A binding site that mixes exposed hydrophobic side chains with charged ones poses a chemical problem: a partner must cover the nonpolar surface without stranding the neighboring charges away from water. The uncharacterized protein AF_1724 from Archaeoglobus fulgidus presented such a site, built mostly from helices, and a series of variants of a 119-residue nanobody was ranked against it. All structures and binding effects described here were predicted by computation, and none should be taken as an experimental finding.

The target sequence was: MEEKFRNCILGLAVGDALGMPVEGLSIENIRQLYGEVRDFLPSPYGDLNAGEWTDDTEQMVVLAESILETVYFDPENFAERLKRWFLETNSRRIGPSSTKAISNLMRGVHWTRAGVFSDTCGAAMRVAPIGLVYHFSLNLVERYAEISARVTHTGTAAIGGAVAVAVAIACNVLDFSDEEMLEEVLRRVEAYDNLLAEKIRYANEISDRDVEYAVEKLGNSISSLDVVPMAFYSYFAGKDFEESLIKAVNAGGDADSIAAICGAIKGAKGFAIPERWLEGLKDREFLEELATKLYELHMRIVKLT

The starting nanobody was: QVQLQESGGGLVQAGGSLRLSCAASGYIDDSKIMGWYRQAPGKEREFVAAITSSGDTYDADSVKGRFTISRDNAKNTVYLQMNSLKPEDTAVYYCAASYTEGATYTEYWGQGTQVTVSS

Folding the sequences together gives this model.
């Protein structure tokens, strides 16, 4: 169990760092510039070195630290930590929906009203700690994922995307088969956004097709309607962690979010992360300690209930 | 368009105090977050303190209890009162204003003022 927590957190960060250099590029642009991305690269914009991650991992850490402090998810604590993070981060890769929502929080708008009507993937990309800590109750995972999303996003695909990712992680920690996990995900997501549920189901159905076909059918934009289904496609299409992440990164578009989510779900299943990626990852020890703390928190909660 | 000008930097002994000012020209409405950042040579920019449009204040853990941000609406000016200064506070201090409306995010930065704290 603890290894699944570790590989989920590290897998998210590895995916983020792998996708970071090719964010915004088409598959054809990636092919022309790099051939196939298989390892960490420096940012072409000069803002990040190879193996460094972005706001995806940073916001996941913010959520993790919030629940480590409060034990159960507290949206007021999470909102306060997001405000401090926004002021303190050097990352300027923060999405416009998150920027606007956090600005609302800073103006004193209560977290129940601060979220923006947007379907961008910012809520889904950070939700992994909820799926890990609360995996003992899929209903609780769903509720906390929804509330965590609403702090910044009110779009139905954004909320459904956060639910999908958190539930998939929880199911994988519980050793569900891919079929059982997908069934739980689809059943819950369709209550939020039917199109998202259809695209996640289709991502599984086309898992034997190549990445170009998947991007044509599912998309690779920053929308949860594209990112979340592409992350599930990449999860199903790869036989191991490495193959899934290479497919996710080389999808292009919002590649860091696609790969971060795929890496979280694949890591939660217990797939081993290639050591070469772990050796190159920024702040590996910090992320390992964070995963251990989340596991210890989970064990503490289970003993109390 | 907003222009920001910092002043009040200088050389001070450890344990001393300085007050930085940031004068804004142009429109500063209540939707803007005003703040101070600093950058020491060879280091990344670091958050110091912010004051929100609602009047709430935030400060970095490294300066908590020592630095206080405030504003004077009559002078269109934001201040950073720095007490109990340490050599590690030596940096260029930048005033910043940020504004978000809809999906648009805009930042305004001053040119910076040097603060040097001698041991």
């Amino acid at each position: 169990m603890e290894e699944k927590f570790r590989n989920c957190i590290l897998g998210l960060a590895v995916g983020d760092a792998l996708g970071m250099p090719v964010e915004g590029l088409s598959i054809e642009n990636i092919r022309q510039l790099y051939g196939e991305v298989r390892d960490f690269l420096p940012s072409p914009y000069g803002d990040l070195n190879a193996g460094e991650w972005t706001d995806d991992t940073e916001q996941m850490v913010v959520l993790a630290e919030s629940i480590l402090e409060t034990v159960y998810f507290d949206p007021e604590n999470f909102a306060e930590r997001l405000k401090r993070w926004f002021l303190e981060t050097n990352s300027r890769r923060i999405g416009p929906s998150s920027t606007k929502a956090i600005s609302n929080l800073m103006r004193g708008v209560h977290w129940t009203r601060a979220g923006v009507f947007s379907d961008t993937c910012g809520a889904a990309m950070r939700v992994a700690p909820i799926g890990l800590v609360y995996h003992f109750s899929l209903n609780l995972v769903e509720r906390y994922a929804e509330i965590s999303a609403r702090v910044t996003h009110t779009g139905t695909a954004a909320i459904g995307g956060a639910v999908a990712v958190a539930v998939a992680i929880a199911c994988n920690v519980l050793d569900f088969s891919d079929e059982e996990m997908l069934e739980e995900v689809l059943r819950r997501v369709e209550a939020y956004d039917n199109l998202l549920a259809e695209k996640i189901r289709y991502a599984n159905e086309i898992s034997d097709r190549d990445v170009e076909y998947a991007v044509e059918k599912l998309g690779n934009s920053i929308s949860s309607l594209d990112v979340v289904p592409m992350a599930f496609y990449s999860y199903f299409a790869g036989k191991d962690f490495e193959e899934s992440l290479i497919k996710a990164v080389n999808a292009g578009g919002d590649a860091d979010s696609i790969a971060a989510i795929c890496g979280a779900i694949k890591g939660a299943k217990g797939f081993a992360i290639p050591e070469r990626w772990l050796e190159g990852l920024k702040d590996r020890e910090f992320l390992e300690e964070l995963a251990t703390k989340l596991y210890e928190l989970h064990m503490r909660i289970v003993k109390l209930t | 368009q907003v222009q920001l000008q910092e002043s009040g930097g200088g050389l001070v002994q450890a344990g001393g105090s300085l007050r930085l000012s940031c004068a804004a020209s142009g429109y500063i409405d209540d939707s803007k977050i005003m703040g101070w950042y600093r950058q020491a040579p060879g280091k990344e920019r670091e958050f110091v303190a912010a004051i929100t449009s609602s009047g709430d204040t935030y400060d970095a853990d490294s300066v908590k209890g020592r630095f206080t941000i405030s504003r004077d609406n009559a002078k269109n000016t934001v201040y950073l009162q720095m007490n109990s200064l340490k050599p590690e506070d030596t940096a260029v201090y930048y005033c910043a204003a940020s504004y978000t409306e809809g999906a648009t995010y805009t930042e305004y930065w001053g040119q910076g003022t040097q603060v040097t704290v001698s041991s």

Residues were numbered sequentially along each chain, not by an antibody scheme. At the start, the nanobody used its framework as well as its three binding loops, CDR1 to CDR3. Its Phe47, Ala50 and Tyr58 lay against target Leu87, while its Ile33 and Thr52 met target Met106. Each design was made from, and compared with, the best one so far, called the incumbent.

For the first design, with tyrosine in place of Lys32 in CDR1, the predicted verdict on binding was unfavorable. The lysine had made no lasting contact with the target, yet with tyrosine the nanobody could no longer be placed with confidence. The contacts offered no explanation, and the starting design remained the incumbent.

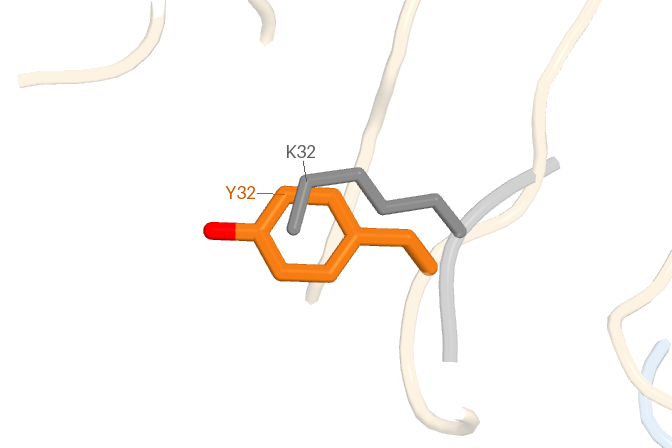
Tyrosine (orange) in place of binder Lys32 (gray), with no target residue (blue in the close-ups) near enough to be drawn. In every panel, a dashed line is a polar contact in that particular model; the text goes by what most predictions agree on, which may be fewer bonds.

When isoleucine was put in place of Lys32, predicted binding went up. Ile32 had no steady contact with the target either. Elsewhere, binder Ser31 came to rest against target Arg107, and binder Asp61 lost its salt bridge to target Arg84. Removing a positive charge could not be the whole explanation, since tyrosine had done that too; the compact, branched isoleucine may have suited the shape of the loop better. This design became the incumbent.

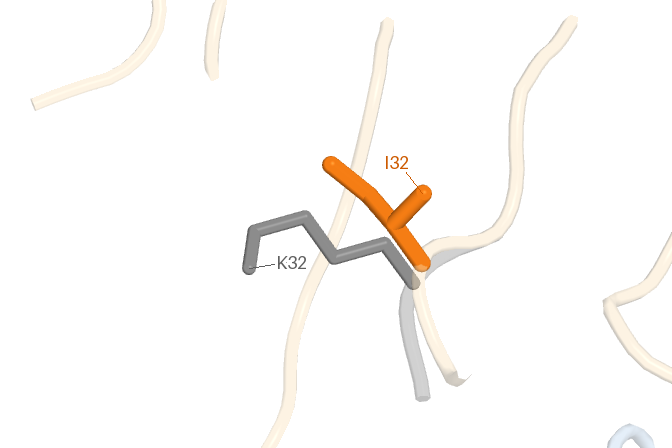
Isoleucine in place of binder Lys32, with no target residue near enough to be drawn.

Aspartate in place of Tyr58, in CDR2, was predicted to be severely detrimental to binding relative to the incumbent. The tyrosine had hydrogen-bonded to target Glu80 and Lys83 while lying against both of them and Leu87. With aspartate, no reliable complex emerged. A ring tipped with a hydroxyl can serve nonpolar and polar neighbors at once, whereas a short carboxylate probably left the leucine exposed and may have been repelled by the glutamate. Tyr58 was kept.

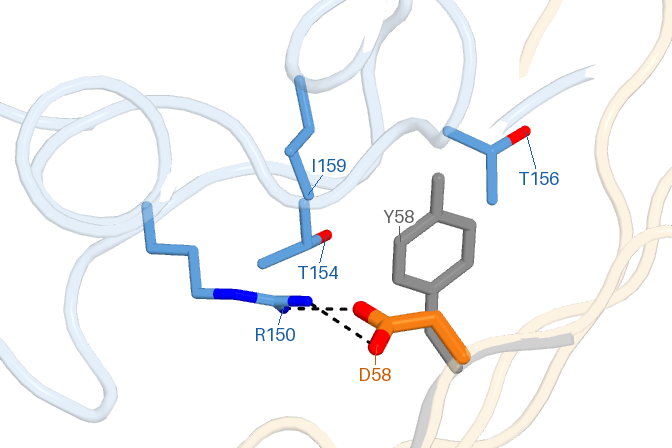
Aspartate in place of binder Tyr58, with the old binder overlaid on the new pose and target Arg150, Thr154, Thr156 and Ile159 drawn.

With glycine in place of Ile33, in CDR1, the computed verdict was strongly unfavorable. The isoleucine had leaned on target Met106, and the glycine design had no well-defined position on the target. Glycine both removes a side chain and frees the backbone, and this design alone could not distinguish the two effects. The incumbent stood.

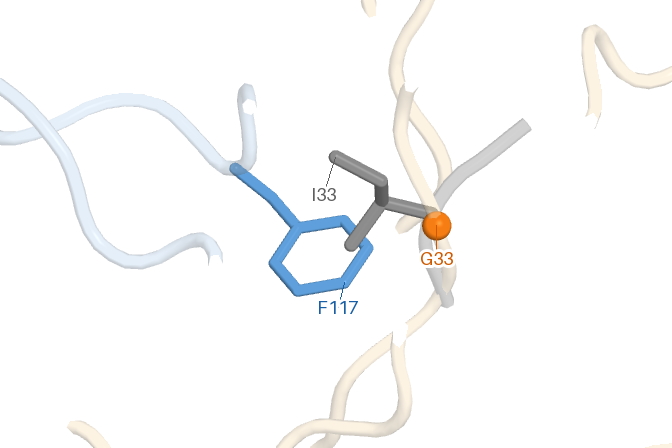
Glycine in place of binder Ile33, with the old binder overlaid on the new pose and target Phe117 drawn.

When alanine was put in place of Ile33, modelled binding rose. Ala33 only grazed target Leu87 and Met106, but its neighbor Ile32 now settled against target Ser103, Met106 and Arg107. In exchange, binder Ser31 left target Arg107, binder Thr100 left target Lys100, and binder Glu44 lost its hydrogen bond to target Asn90. The smaller side chain apparently let the loop seat differently and brought Ile32 into use. Since bulk at position 33 was dispensable, glycine had more plausibly suffered from excess flexibility or from lacking even a methyl group. Ala33 was carried forward with Ile32.

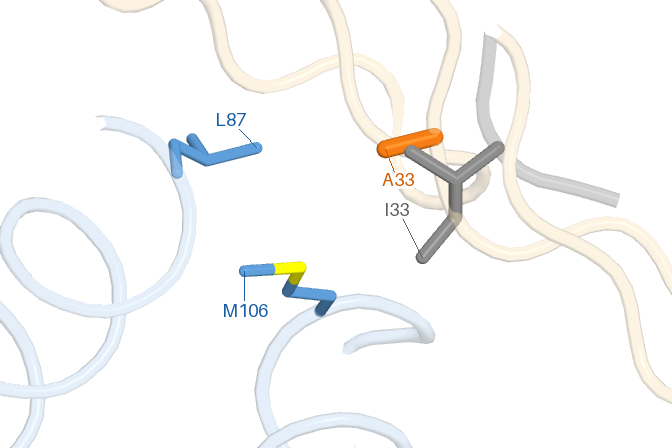
Alanine in place of binder Ile33, shown with target Leu87 and Met106.

Phenylalanine in place of Tyr105, in CDR3, was expected to harm binding relative to the incumbent. The tyrosine had rested on target Phe86 and Thr99. In the new model the nanobody sat differently, with Phe105 against target Val71, Tyr72, Tyr134, Leu140 and Ile301. Losing the hydroxyl may have made this other hydrophobic patch more attractive, although no hydrogen bond had marked that group as important. The mutation was set aside.

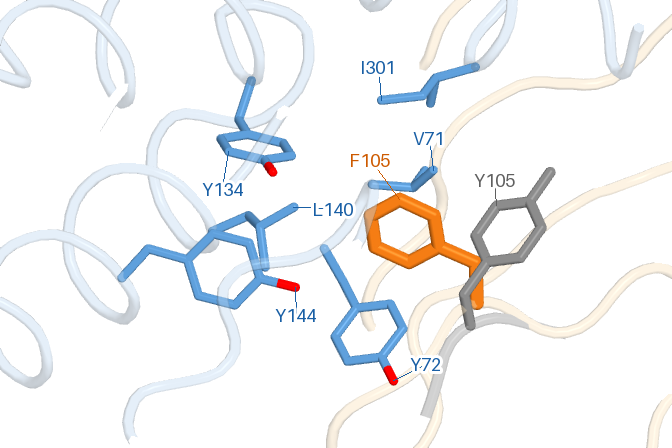
Phenylalanine in place of binder Tyr105, with the old binder overlaid on the new pose and target Val71, Tyr72, Tyr134, Leu140, Tyr144 and Ile301 drawn.

For glutamate in place of Asp56, in CDR2, the predicted verdict was unfavorable. The aspartate had formed a salt bridge with target Lys83 while lying near the like charge of target Glu80. The glutamate design docked in another way, with Glu56 hydrogen-bonded to target His135 and touching Leu174. Because the charge was unchanged, the added length had probably upset a close balance of attraction and repulsion. Asp56 stayed.

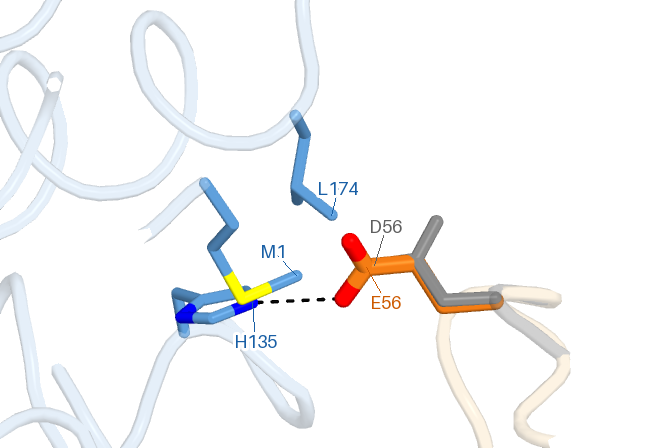
Glutamate in place of binder Asp56, with the old binder overlaid on the new pose and target Met1, His135 and Leu174 drawn.

When glutamate in place of Ser53 (CDR2) was combined with asparagine in place of Ser98 (CDR3), predicted binding went down. Ser53 had only brushed target Met106 and Arg107, whereas Glu53 formed a salt bridge with that arginine. Neither residue at position 98 held a steady contact. Binder Glu44 and Tyr105 gained hydrogen bonds, but binder Ile32 came away from target Met106, and Tyr105 from target Phe86. The new polar bonds, which must compete with water, may not have repaid the lost nonpolar packing. Neither mutation could be blamed alone, and both were dropped.

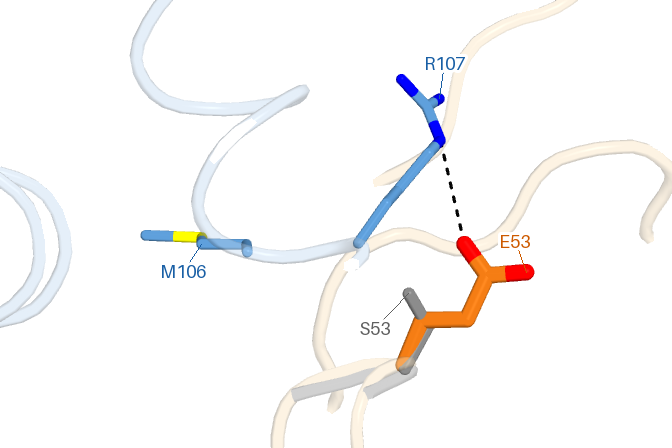
Glutamate in place of binder Ser53, shown with target Met106 and Arg107.

Lysine in place of Thr100, in CDR3, was computed to be highly detrimental to binding. In the incumbent, the threonine had hydrogen-bonded to target Arg107; with lysine, no trustworthy arrangement of the two proteins was found. A long, positive side chain was presumably both crowded and repelled beside the arginine. Thr100 was retained.

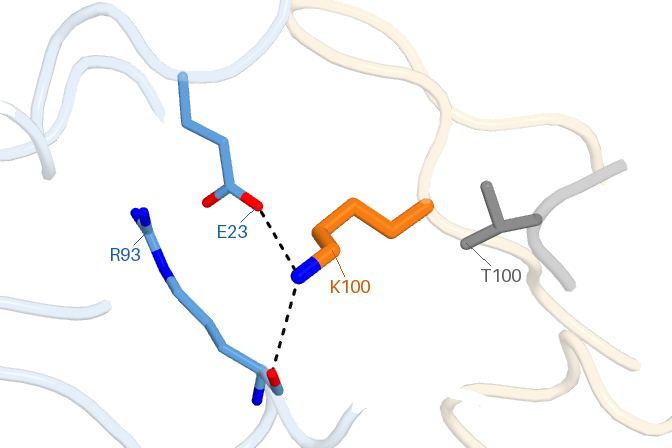
Lysine in place of binder Thr100, with the old binder overlaid on the new pose and target Glu23 and Arg93 drawn.

With methionine in place of both Ser98 and Ala103, in CDR3, the predicted verdict was strongly favorable. Neither small residue had engaged the target steadily. Met98 now reached target Leu87, and Met103 lay against target Pro96 and Lys100. Around them, binder Thr100 met target Ser103, the backbone of binder Gly102 hydrogen-bonded to target Lys100, and binder Glu44 regained its bond to target Asn90. The long, flexible side chains probably covered nonpolar surface that had been out of reach, including the hydrocarbon stem of the lysine. The credit belonged to the pair, and both entered the new incumbent.

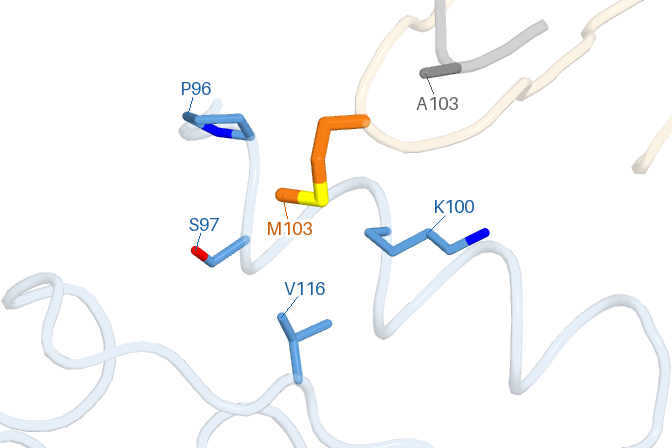
Methionine in place of binder Ala103, with the old binder overlaid on the new pose and target Pro96, Ser97, Lys100 and Val116 drawn.

When leucine was put in place of Ser54, in CDR2, modelled binding stayed about level. The serine had hydrogen-bonded to the backbone of target Met106 and touched Arg107. Leucine lay against target Arg107 and Gly108, and the backbone of binder Asp30 gained a bond to that arginine, but binder positions 52 to 54 lost their hydrogen bonds to target Met106. The gains and losses seemed to cancel, and the incumbent was unchanged.

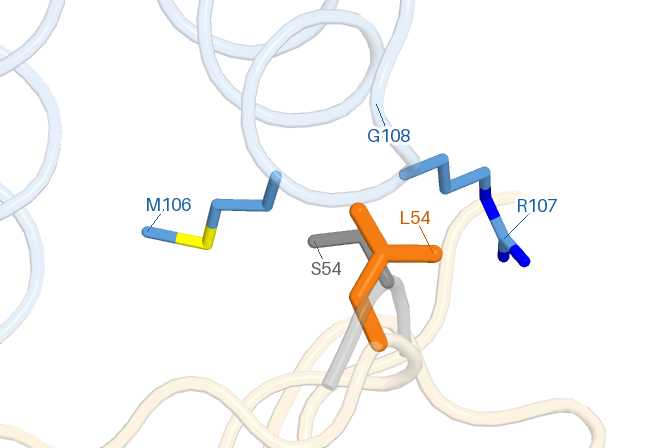
Leucine in place of binder Ser54, shown with target Met106, Arg107 and Gly108.

Glutamate in place of Asp59, in CDR2, was predicted to be neutral relative to the incumbent. Both residues hydrogen-bonded to target Arg84 through their own backbone, which probably explained why side-chain length mattered so little. Shifts elsewhere, including loss of the bond between binder Glu44 and target Asn90, had no clear net effect. Asp59 remained.

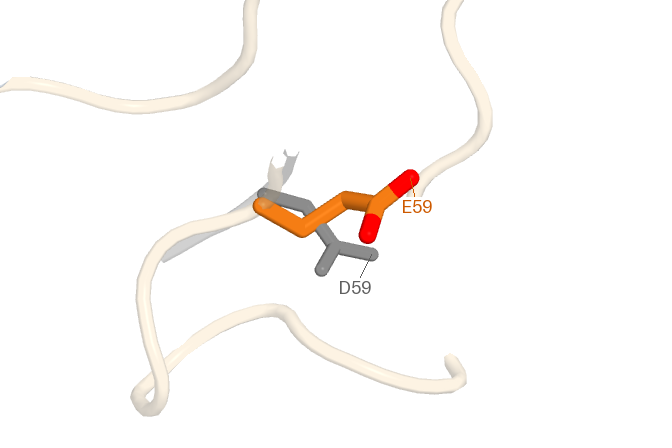
Glutamate in place of binder Asp59, with no target residue near enough to be drawn.

For tryptophan in place of Met103, the computed verdict was neutral. Tryptophan preserved the contacts of this CDR3 position with target Pro96 and Lys100 and extended to Ser97 and Val116, while binder Tyr58 ceased to lie against target Glu80. The position evidently had room for a large ring, but the wider contact brought no clear advantage, so Met103 was kept.

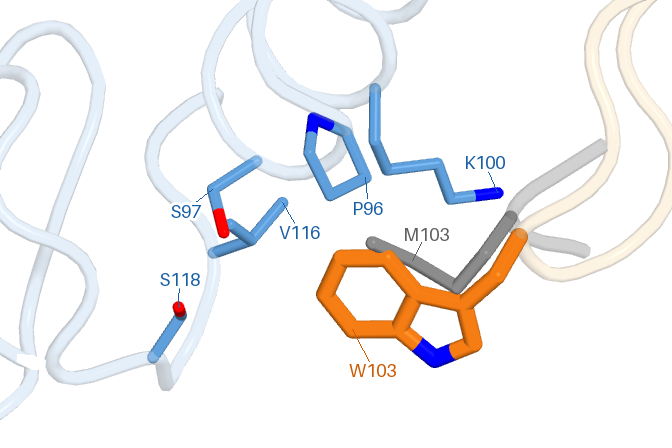
Tryptophan in place of binder Met103, shown with target Pro96, Ser97, Lys100, Val116 and Ser118.

When aspartate in place of Met98 was combined with alanine in place of Met103, predicted binding fell sharply. The methionines had covered target Leu87, Pro96 and Lys100, and the new design could not be positioned reliably. Earlier incumbents had docked with Ala103 and Ser98, which cast suspicion on the aspartate, a charge that would be costly to bury beside a leucine. The size of the loss could not be divided between the mutations, and neither was adopted.

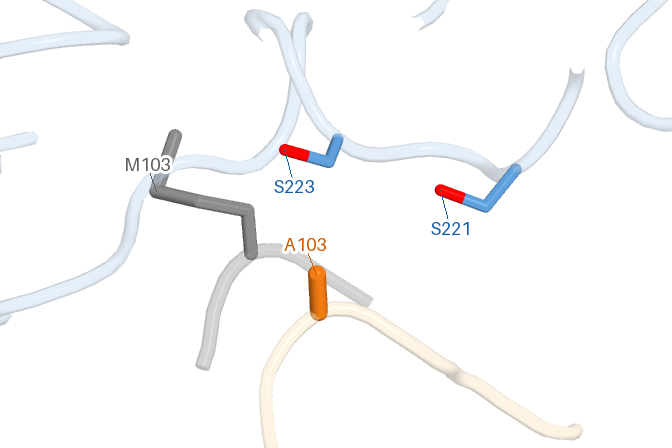
Alanine in place of binder Met103, with the old binder overlaid on the new pose and target Ser221 and Ser223 drawn.

The best design overall thus carried isoleucine in place of Lys32, alanine in place of Ile33, and methionine in place of both Ser98 and Ala103. It ranked far above the start in predicted binding, and its interface was modelled with confidence.

Its sequence was: QVQLQESGGGLVQAGGSLRLSCAASGYIDDSIAMGWYRQAPGKEREFVAAITSSGDTYDADSVKGRFTISRDNAKNTVYLQMNSLKPEDTAVYYCAAMYTEGMTYTEYWGQGTQVTVSS

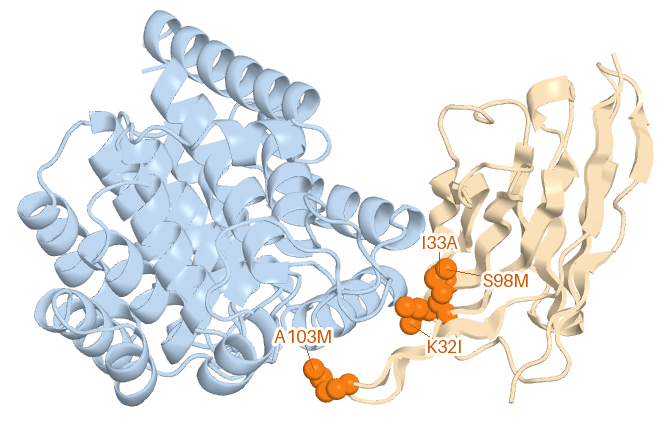
The whole final complex, with the target in pale blue, the binder in pale orange and the side chains that differ from the start as orange spheres.

Taken together, the predictions favored a binder that covered the target's nonpolar surface and surrounded it with closely fitted polar groups. Binder Phe47, Ala50, Tyr58 and Met98 gathered on target Leu87, while an isoleucine at position 32, with alanine beside it, reached target Met106. Long nonpolar side chains at positions 98 and 103 were favored as a pair, and tryptophan served about as well as methionine at 103. The models also preferred tyrosine at 58 and 105, the short aspartate at 56 facing target Lys83, and a small, neutral hydrogen-bonding residue at 100 facing target Arg107. Binder positions 54 and 59 tolerated the replacements tried. The predictions argued against tyrosine at 32, glycine at 33, aspartate at 58, lysine at 100 and probably aspartate at 98, and against trading nonpolar packing for additional polar bonds.